A phenylalanine on a helix of the target, next door to a cysteine, is the landmark of this binding site. The target is the MJ0042 family finger-like domain-containing protein from Variovorax, and the binder is an antibody Fv. Nothing here is measured in the laboratory; structures and binding outcomes alike are computed.

Target sequence: MALEKMLEVLRERLDVEKARDSQKAVWQAFWNEAQKESGKPIPCPFCFVHTNQVNRIIPLPNEGKVARGRCEVCRNEYRWPDADA

Starting design: VH: DVQLQESGPSLVKPSQTLSLTCSVTGDTTYIPFWSWIRKFPGNRLEYMGYVYIDGSTVYNPSLKSRISITRDTSKNQYYLDLNSVTTEDTATYYCANNGFAYWGQGTLVTVSA VL: DIVLTQSPATLSVTPGNSVSLSCRASQSVRRLLHWYQQKSHESPRLLIKFISQSVSGIPSRFSGSGSGTDFTLSINSVETEDFGMYFCQQSYSDPFTFGGGTKLEIK

In silico complex, binder last:
Amino acid sequence: MALEKMLEVLRERLDVEKARDSQKAVWQAFWNEAQKESGKPIPCPFCFVHTNQVNRIIPLPNEGKVARGRCEVCRNEYRWPDADA
Amino acid sequence: DVQLQESGPSLVKPSQTLSLTCSVTGDTTYIPFWSWIRKFPGNRLEYMGYVYIDGSTVYNPSLKSRISITRDTSKNQYYLDLNSVTTEDTATYYCANNGFAYWGQGTLVTVSA
Amino acid sequence: DIVLTQSPATLSVTPGNSVSLSCRASQSVRRLLHWYQQKSHESPRLLIKFISQSVSGIPSRFSGSGSGTDFTLSINSVETEDFGMYFCQQSYSDPFTFGGGTKLEIK
């Protein structure tokens, strides 16, 4: 599913940025809250690790079957498969 | 909007524990960490450490044996304890959060006999 | 610890002139370099984040540039309210560190 792939990519980015275990757990909690309610921010993993901020990932138009999002603050882009689109 | 305010004694004797409170008002829903920073005479800034929303802490290694940062989520407050102070701990102490975007006004603490 | 070395320590400038303030890191901090202003009797104020990204409410005469280990804060047409201390700060690794500061003063 597209959301499962998005979560996988963002979690991998936490690992690439060398997040502490406590940072991963807290980031996951903010992700879970974002799934419960439309409009809550999906947190940028780069900003979360390096600046301890919850900064929103803004969705971008797909490029074919590739979904995209960009952090509105650090402007890193994240990409994940959206094969069923 | 988040507002921070430091409070505590302005004078502490050497060898005592410096204890400060940061009181926070406003929406803290998306603030994962709660930090202390100090500014020495001569304008040098030092990051002291933080407590994370899950209660874990990260301290500057230069202070790790002397520093404790804790919080009380029911009061929306967090605390700095710095043990065994010397005159070299004289500084203006700030609380800050949201990636150091929000700062308190600062409180000057003088360590003197 | 990552050491941030700011130069010059003091910079005297006539209002209306432009200045550049330097920050050099002891190792690469990638894009995780931020700038703060602190005026007398005030708390630090975030000016620029991630080397060059503007902050809401900060005048456009402030800009940042650089990469890796060498960074510059530029102030075009300095105004009298700009005098004070300027600090760079890295958020690449713990402990986060600040530069020693540059004092901008009137000439």

Binder residues are labelled HC (heavy chain) or LC (light chain), and unlabelled residues belong to the target. Numbering is sequential along each chain. Each variant is built on, and compared with, the template, meaning the best design so far.

Q: HC Tyr50 hydrogen-bonds to Arg20, while HC Gly99 grazes Thr51, Asn52 and Gln53. Does HC Tyr50Glu/Gly99Asp hold the target more tightly?

A: Seemingly not; its predicted grip loosens greatly, and no reliable pose emerges. Glutamate could in principle pair with arginine, but the lost ring or a crowded aspartate may cost more.

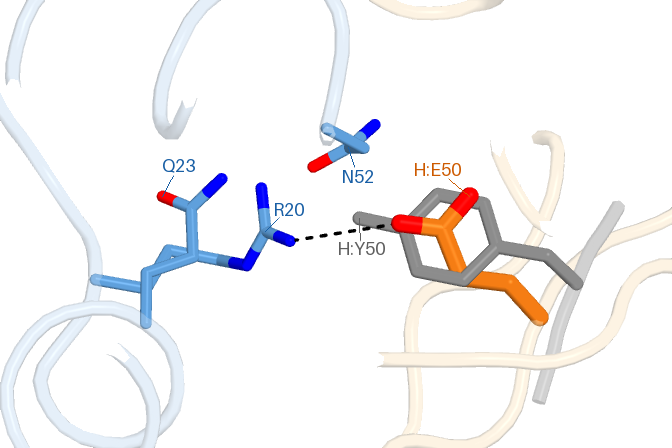
HC Tyr50Glu, with the old side chain gray, the new one orange, and target Arg20, Gln23 and Asn52 blue. Here and below, any dashes link polar atoms that lie close in one sampled model; the description keeps to bonds found in a majority of the models.

Q: HC Tyr52 rests against Gln23, Val26 and Phe48, and LC Phe50 against Cys47, Thr51, Val73 and Cys74. Does HC Tyr52Trp/LC Phe50Ile outperform the template at binding?

A: No, it is predicted to underperform badly, and its placement is uncertain. Both original rings may fit spaces that a larger or branched side chain cannot match.

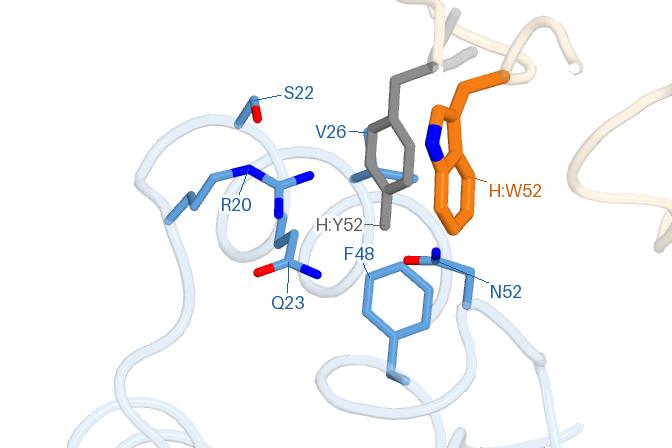
HC Tyr52Trp beside Gln23, Val26 and Phe48.

Q: HC Ser56 hydrogen-bonds to Ser22. LC Arg30 forms a salt bridge with Glu17 but sits near the positive Arg13. Does HC Ser56Lys/LC Arg30Leu render the binder less effective?

A: Yes, far less effective in the prediction, with no dependable pose. Leucine cannot keep the salt bridge, which may matter more than relieving repulsion, though the lysine could also be responsible.

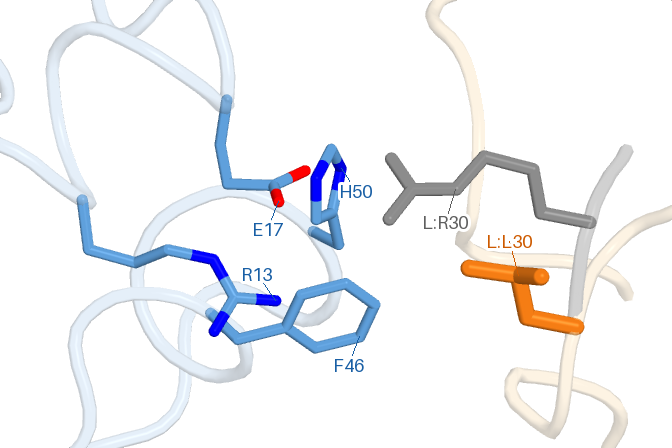
LC Arg30Leu near Arg13 and Glu17.

Q: HC Tyr52 covers Gln23, Val26 and Phe48, whereas LC Phe96 only brushes His50 and Asn52. Does HC Tyr52Gln/LC Phe96Asn hurt binding?

A: No, it is predicted to help, and this variant becomes the template. HC Gln52 hydrogen-bonds to Ser22, and LC Asn96 makes no lasting contact. HC Phe33 gains Gln23 and Phe48, HC Pro32 trades Asn52 for Phe30, and HC Tyr50 releases Arg20. The smaller side chains may let neighbouring residues settle closer, but neither substitution can be credited alone.

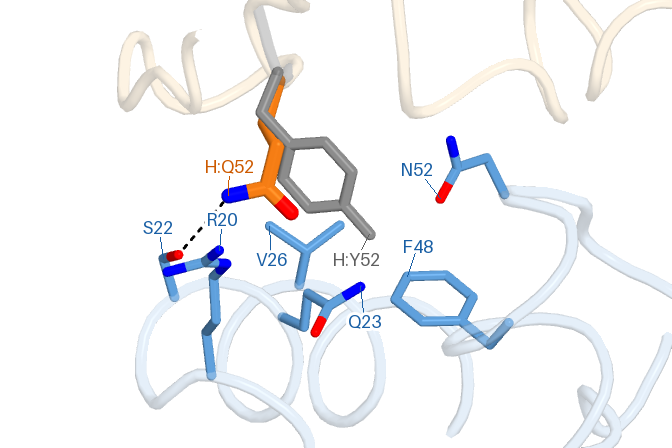
HC Tyr52Gln among Ser22, Gln23, Val26 and Phe48.

Q: HC Tyr30 lies against Phe30, Pro41 and Val54, and LC Leu32 against Phe46 and His50. Does HC Tyr30His/LC Leu32Asp hold on more tightly?

A: Seemingly not; the modelled grip is much looser and the pose unresolved. Both patches are largely nonpolar and probably repay little of the cost of stripping water from polar groups.

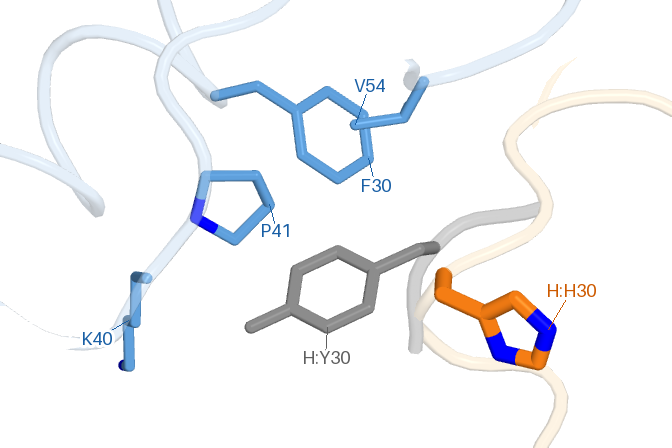
HC Tyr30His, laid onto the template's pose, with Phe30, Pro41 and Val54.

Q: In the template, LC Arg31 hydrogen-bonds to Asn76 and the Cys74 backbone, and LC Ser91 to the His50 backbone. Does LC Arg31Lys/Ser91Arg outperform the template?

A: No, its computed binding falls short. LC Lys31 keeps the Cys74 bond and meets Phe46, but loses Asn76. LC Arg91 bonds to Asn52 and the backbones of His50 and Thr51. These additions may not offset the lost bond or the cost of confining a long, charged side chain.

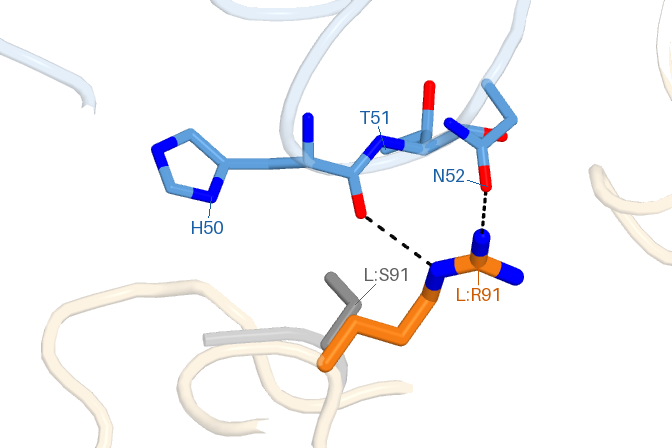
LC Ser91Arg alongside His50, Thr51 and Asn52.

Q: HC Tyr30 contacts Phe30, Pro41 and Val54, while LC Leu32 contacts Phe46 and His50. Does HC Tyr30Met/LC Leu32Asn make the binder less effective?

A: Yes, it is expected to be much less effective, and no trustworthy complex results. Methionine lacks a flat ring and asparagine is polar, so either may spoil the packing.

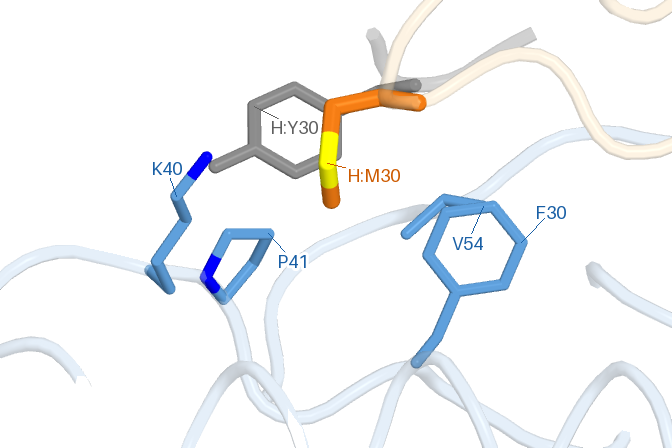
HC Tyr30Met facing Phe30, Pro41 and Val54.

Q: HC Tyr30 still sits on Phe30, Pro41 and Val54, and LC Arg31 bonds to Cys74 and Asn76. Does HC Tyr30Trp/LC Arg31Thr hurt binding?

A: Yes, it hurts predicted binding. HC Trp30 keeps the old contacts and adds Glu33 and Lys40, but LC Thr31 merely skims Phe46. HC Tyr50 regains Arg20 as HC Phe33 leaves Gln23. Losing the arginine's hydrogen bonds plausibly outweighs any benefit of the broader ring.

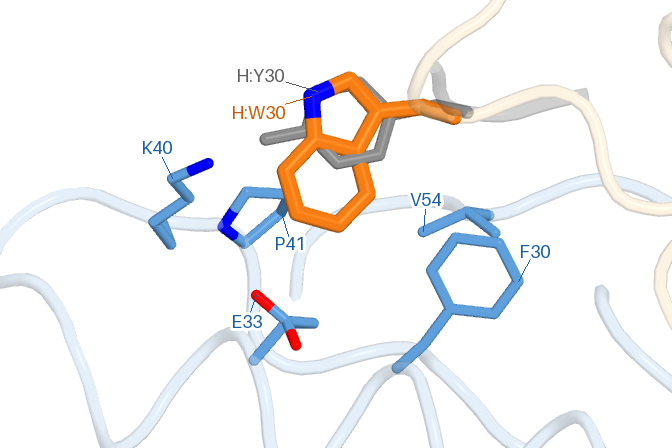
HC Tyr30Trp with Phe30, Glu33, Lys40, Pro41 and Val54.

Q: HC Val58 leans on Arg20, and LC Phe50 on Phe46, Cys47, Thr51, Val73 and Cys74. Does HC Val58Arg/LC Phe50Tyr grip more tightly?

A: Seemingly not; its computed hold weakens sharply. HC Arg58 still touches Arg20, bringing like charges together. LC Tyr50 hydrogen-bonds to Thr51 but leaves Val73, whose backbone also loses its bond with LC Gln53. Repulsion, the loss of Val73, or both could explain the drop.

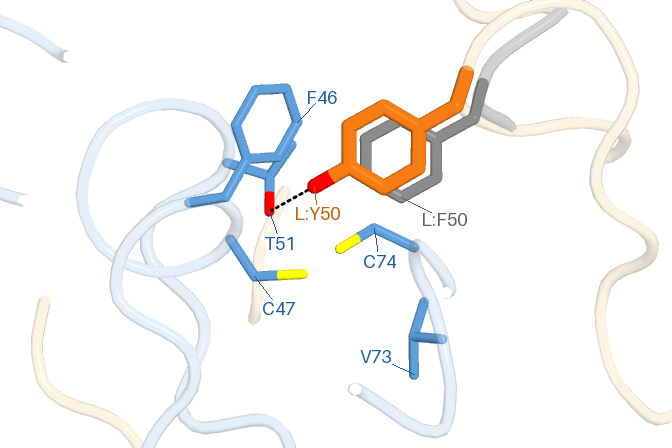
LC Phe50Tyr near Cys47, Thr51, Val73 and Cys74.

Q: HC Phe33 touches Gln23, Phe48 and Asn52, and HC Gly99 lies just within reach of Thr51, Asn52 and Gln53. Does HC Phe33Tyr/Gly99Asp outperform the template?

A: No, it underperforms severely in the prediction and has no settled pose. Both variants carrying HC Asp99 fare badly, which casts suspicion on the aspartate without isolating it.

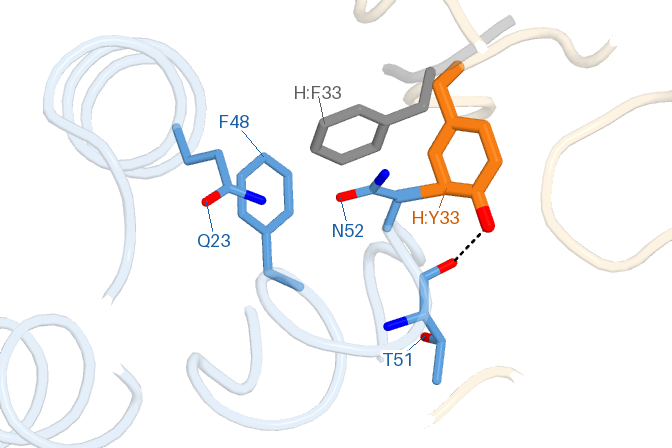
HC Phe33Tyr beside Gln23, Phe48 and Asn52.

Q: HC Val58 rests on Arg20, and the HC Asn98 backbone hydrogen-bonds to Gln53. Does HC Val58Gln/Asn98His render the binder less effective?

A: Yes, far less effective as modelled. HC Gln58 stays against Arg20, but HC His98 touches Asn52 and gives up the Gln53 bond. LC Arg31 also loses its bond to Cys74. The histidine may shift the third HC binding loop.

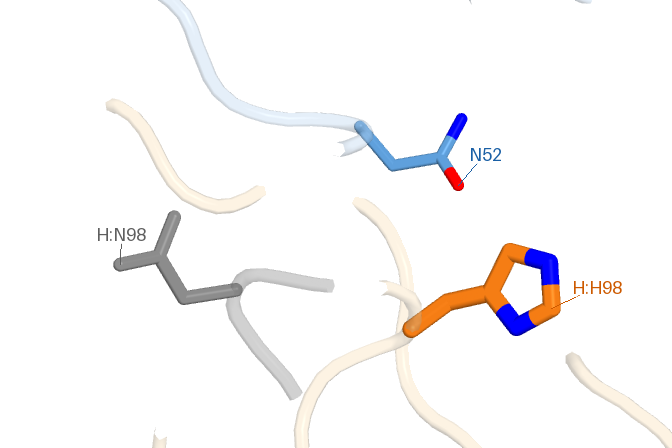
HC Asn98His next to Asn52, with the template laid onto the new pose.

Q: HC Phe33 meets Gln23, Phe48 and Asn52, while HC Gln52 touches and hydrogen-bonds to Ser22. Does HC Phe33Tyr/Gln52Phe hurt binding?

A: No, it helps predicted binding, and both substitutions enter the template. HC Tyr33 keeps Asn52 and hydrogen-bonds to Gln23 and the Phe48 backbone. HC Phe52 spreads across Ser22, Gln23, Val26 and Phe48, and HC Tyr50 recovers Arg20. In exchange, HC Ile53 leaves Phe30, HC Asp54 leaves Val26, and LC Asp94 loses a salt bridge with Arg20. A well-partnered hydroxyl and renewed aromatic packing probably outweigh those losses together.

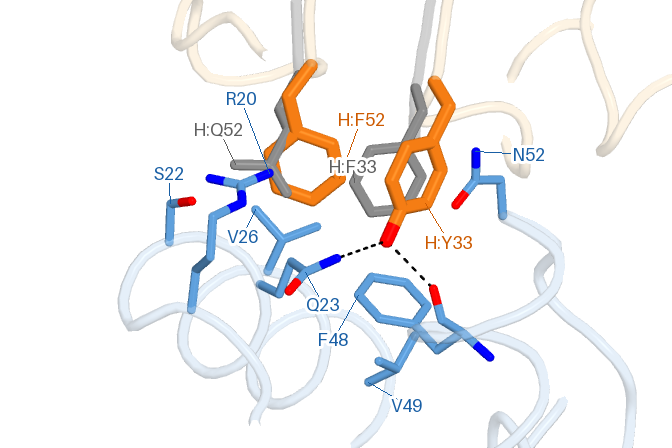
HC Phe33Tyr/Gln52Phe among Ser22, Gln23, Val26, Phe48 and Asn52.

Q: HC Gly99 now shares a backbone-to-backbone hydrogen bond with Asn52, and LC Phe50 covers Thr51, Val73 and Cys74. Does HC Gly99Ala/LC Phe50Leu hold on more tightly?

A: Seemingly not; the predicted grip slackens greatly. HC Ala99 touches Gln53 in place of that bond, and LC Leu50 retains only Cys74. HC Asn98 gains a bond to Gln53, but HC Pro32 slips from Phe30 to Asn52 and HC Tyr33 loses its hydrogen bonds. An added methyl or a missing ring appears to unsettle the wider interface.

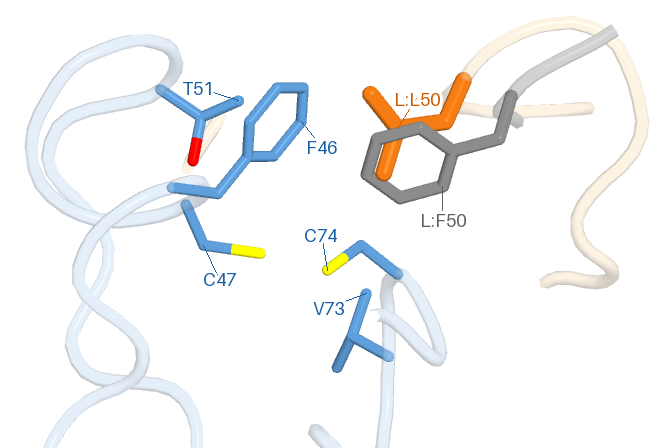
LC Phe50Leu facing Thr51, Val73 and Cys74.

Q: HC Gly99 bonds to the Asn52 backbone, and LC Ser91 to the His50 backbone. Does HC Gly99Asn/LC Ser91Tyr outperform the template?

A: No, computed binding is far poorer, with no convincing pose. Small residues this close to the target's backbone may have little room to grow.

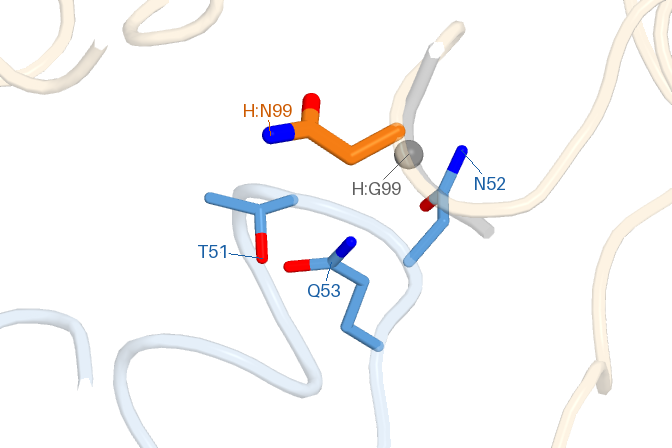
HC Gly99Asn near Thr51, Asn52 and Gln53.

Q: HC Phe52 spans Ser22, Gln23, Val26 and Phe48, and the HC Asn98 backbone bonds to Gln53. Does HC Phe52Trp/Asn98His leave the binder less effective?

A: Yes, much less effective by prediction, and the pose is too uncertain for contacts to explain why. Each substitution also appears in an earlier poor variant, so either may be too bulky.

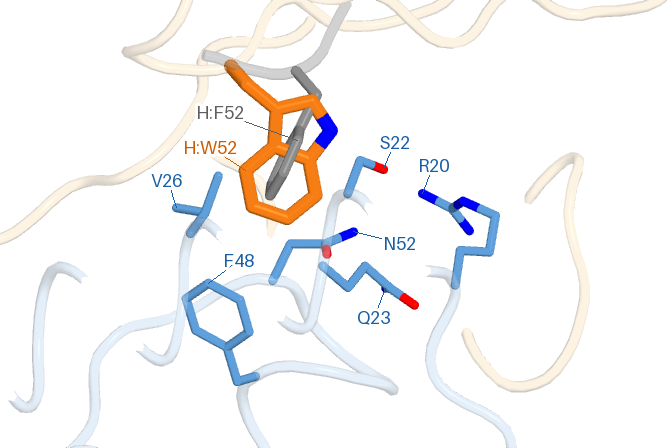
HC Phe52Trp beside Ser22, Gln23, Val26 and Phe48.

The best design overall carries HC Phe33Tyr/HC Tyr52Phe/LC Phe96Asn. Its modelled interface is well defined, and it is predicted to bind far better than the starting design.

Final design: VH: DVQLQESGPSLVKPSQTLSLTCSVTGDTTYIPYWSWIRKFPGNRLEYMGYVFIDGSTVYNPSLKSRISITRDTSKNQYYLDLNSVTTEDTATYYCANNGFAYWGQGTLVTVSA VL: DIVLTQSPATLSVTPGNSVSLSCRASQSVRRLLHWYQQKSHESPRLLIKFISQSVSGIPSRFSGSGSGTDFTLSINSVETEDFGMYFCQQSYSDPNTFGGGTKLEIK

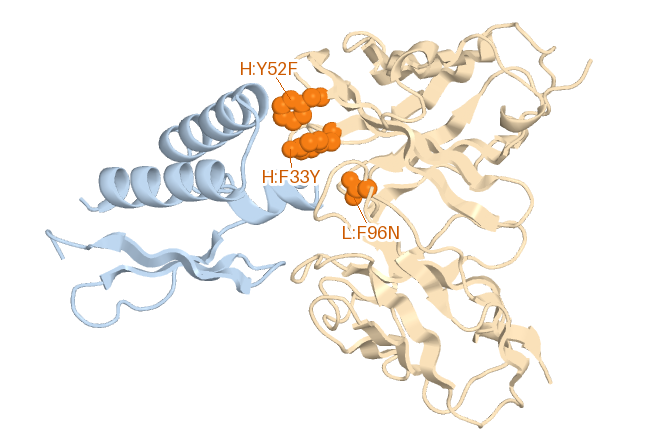
The final complex, with the target pale blue, the binder pale orange, and side chains that differ from the start as orange spheres.

The predictions favor aromatic packing around Phe48, supported by hydrogen bonds to the target's backbone. HC Tyr33 offers a hydroxyl to Gln23 and Phe48, while HC Phe52 reaches from Phe48 to Val26, although glutamine also serves at that position when paired with LC Asn96. On the flanks, they favor HC Tyr30 over Phe30 and Pro41, nonpolar LC Leu32 against Phe46, and LC Phe50 against Val73 and Cys74. They also favor keeping compact HC Asn98, HC Gly99 and LC Ser91 along His50 to Gln53, HC Tyr50 by Arg20, and LC Arg30 opposite Glu17.

Since substitutions come in pairs, the cautions are inferences. The predictions argue against enlarging HC Gly99, placing tryptophan at HC position 52 or histidine at HC position 98, putting polar groups on the nonpolar flanks, replacing LC Phe50, and adding positive charge beside Arg20.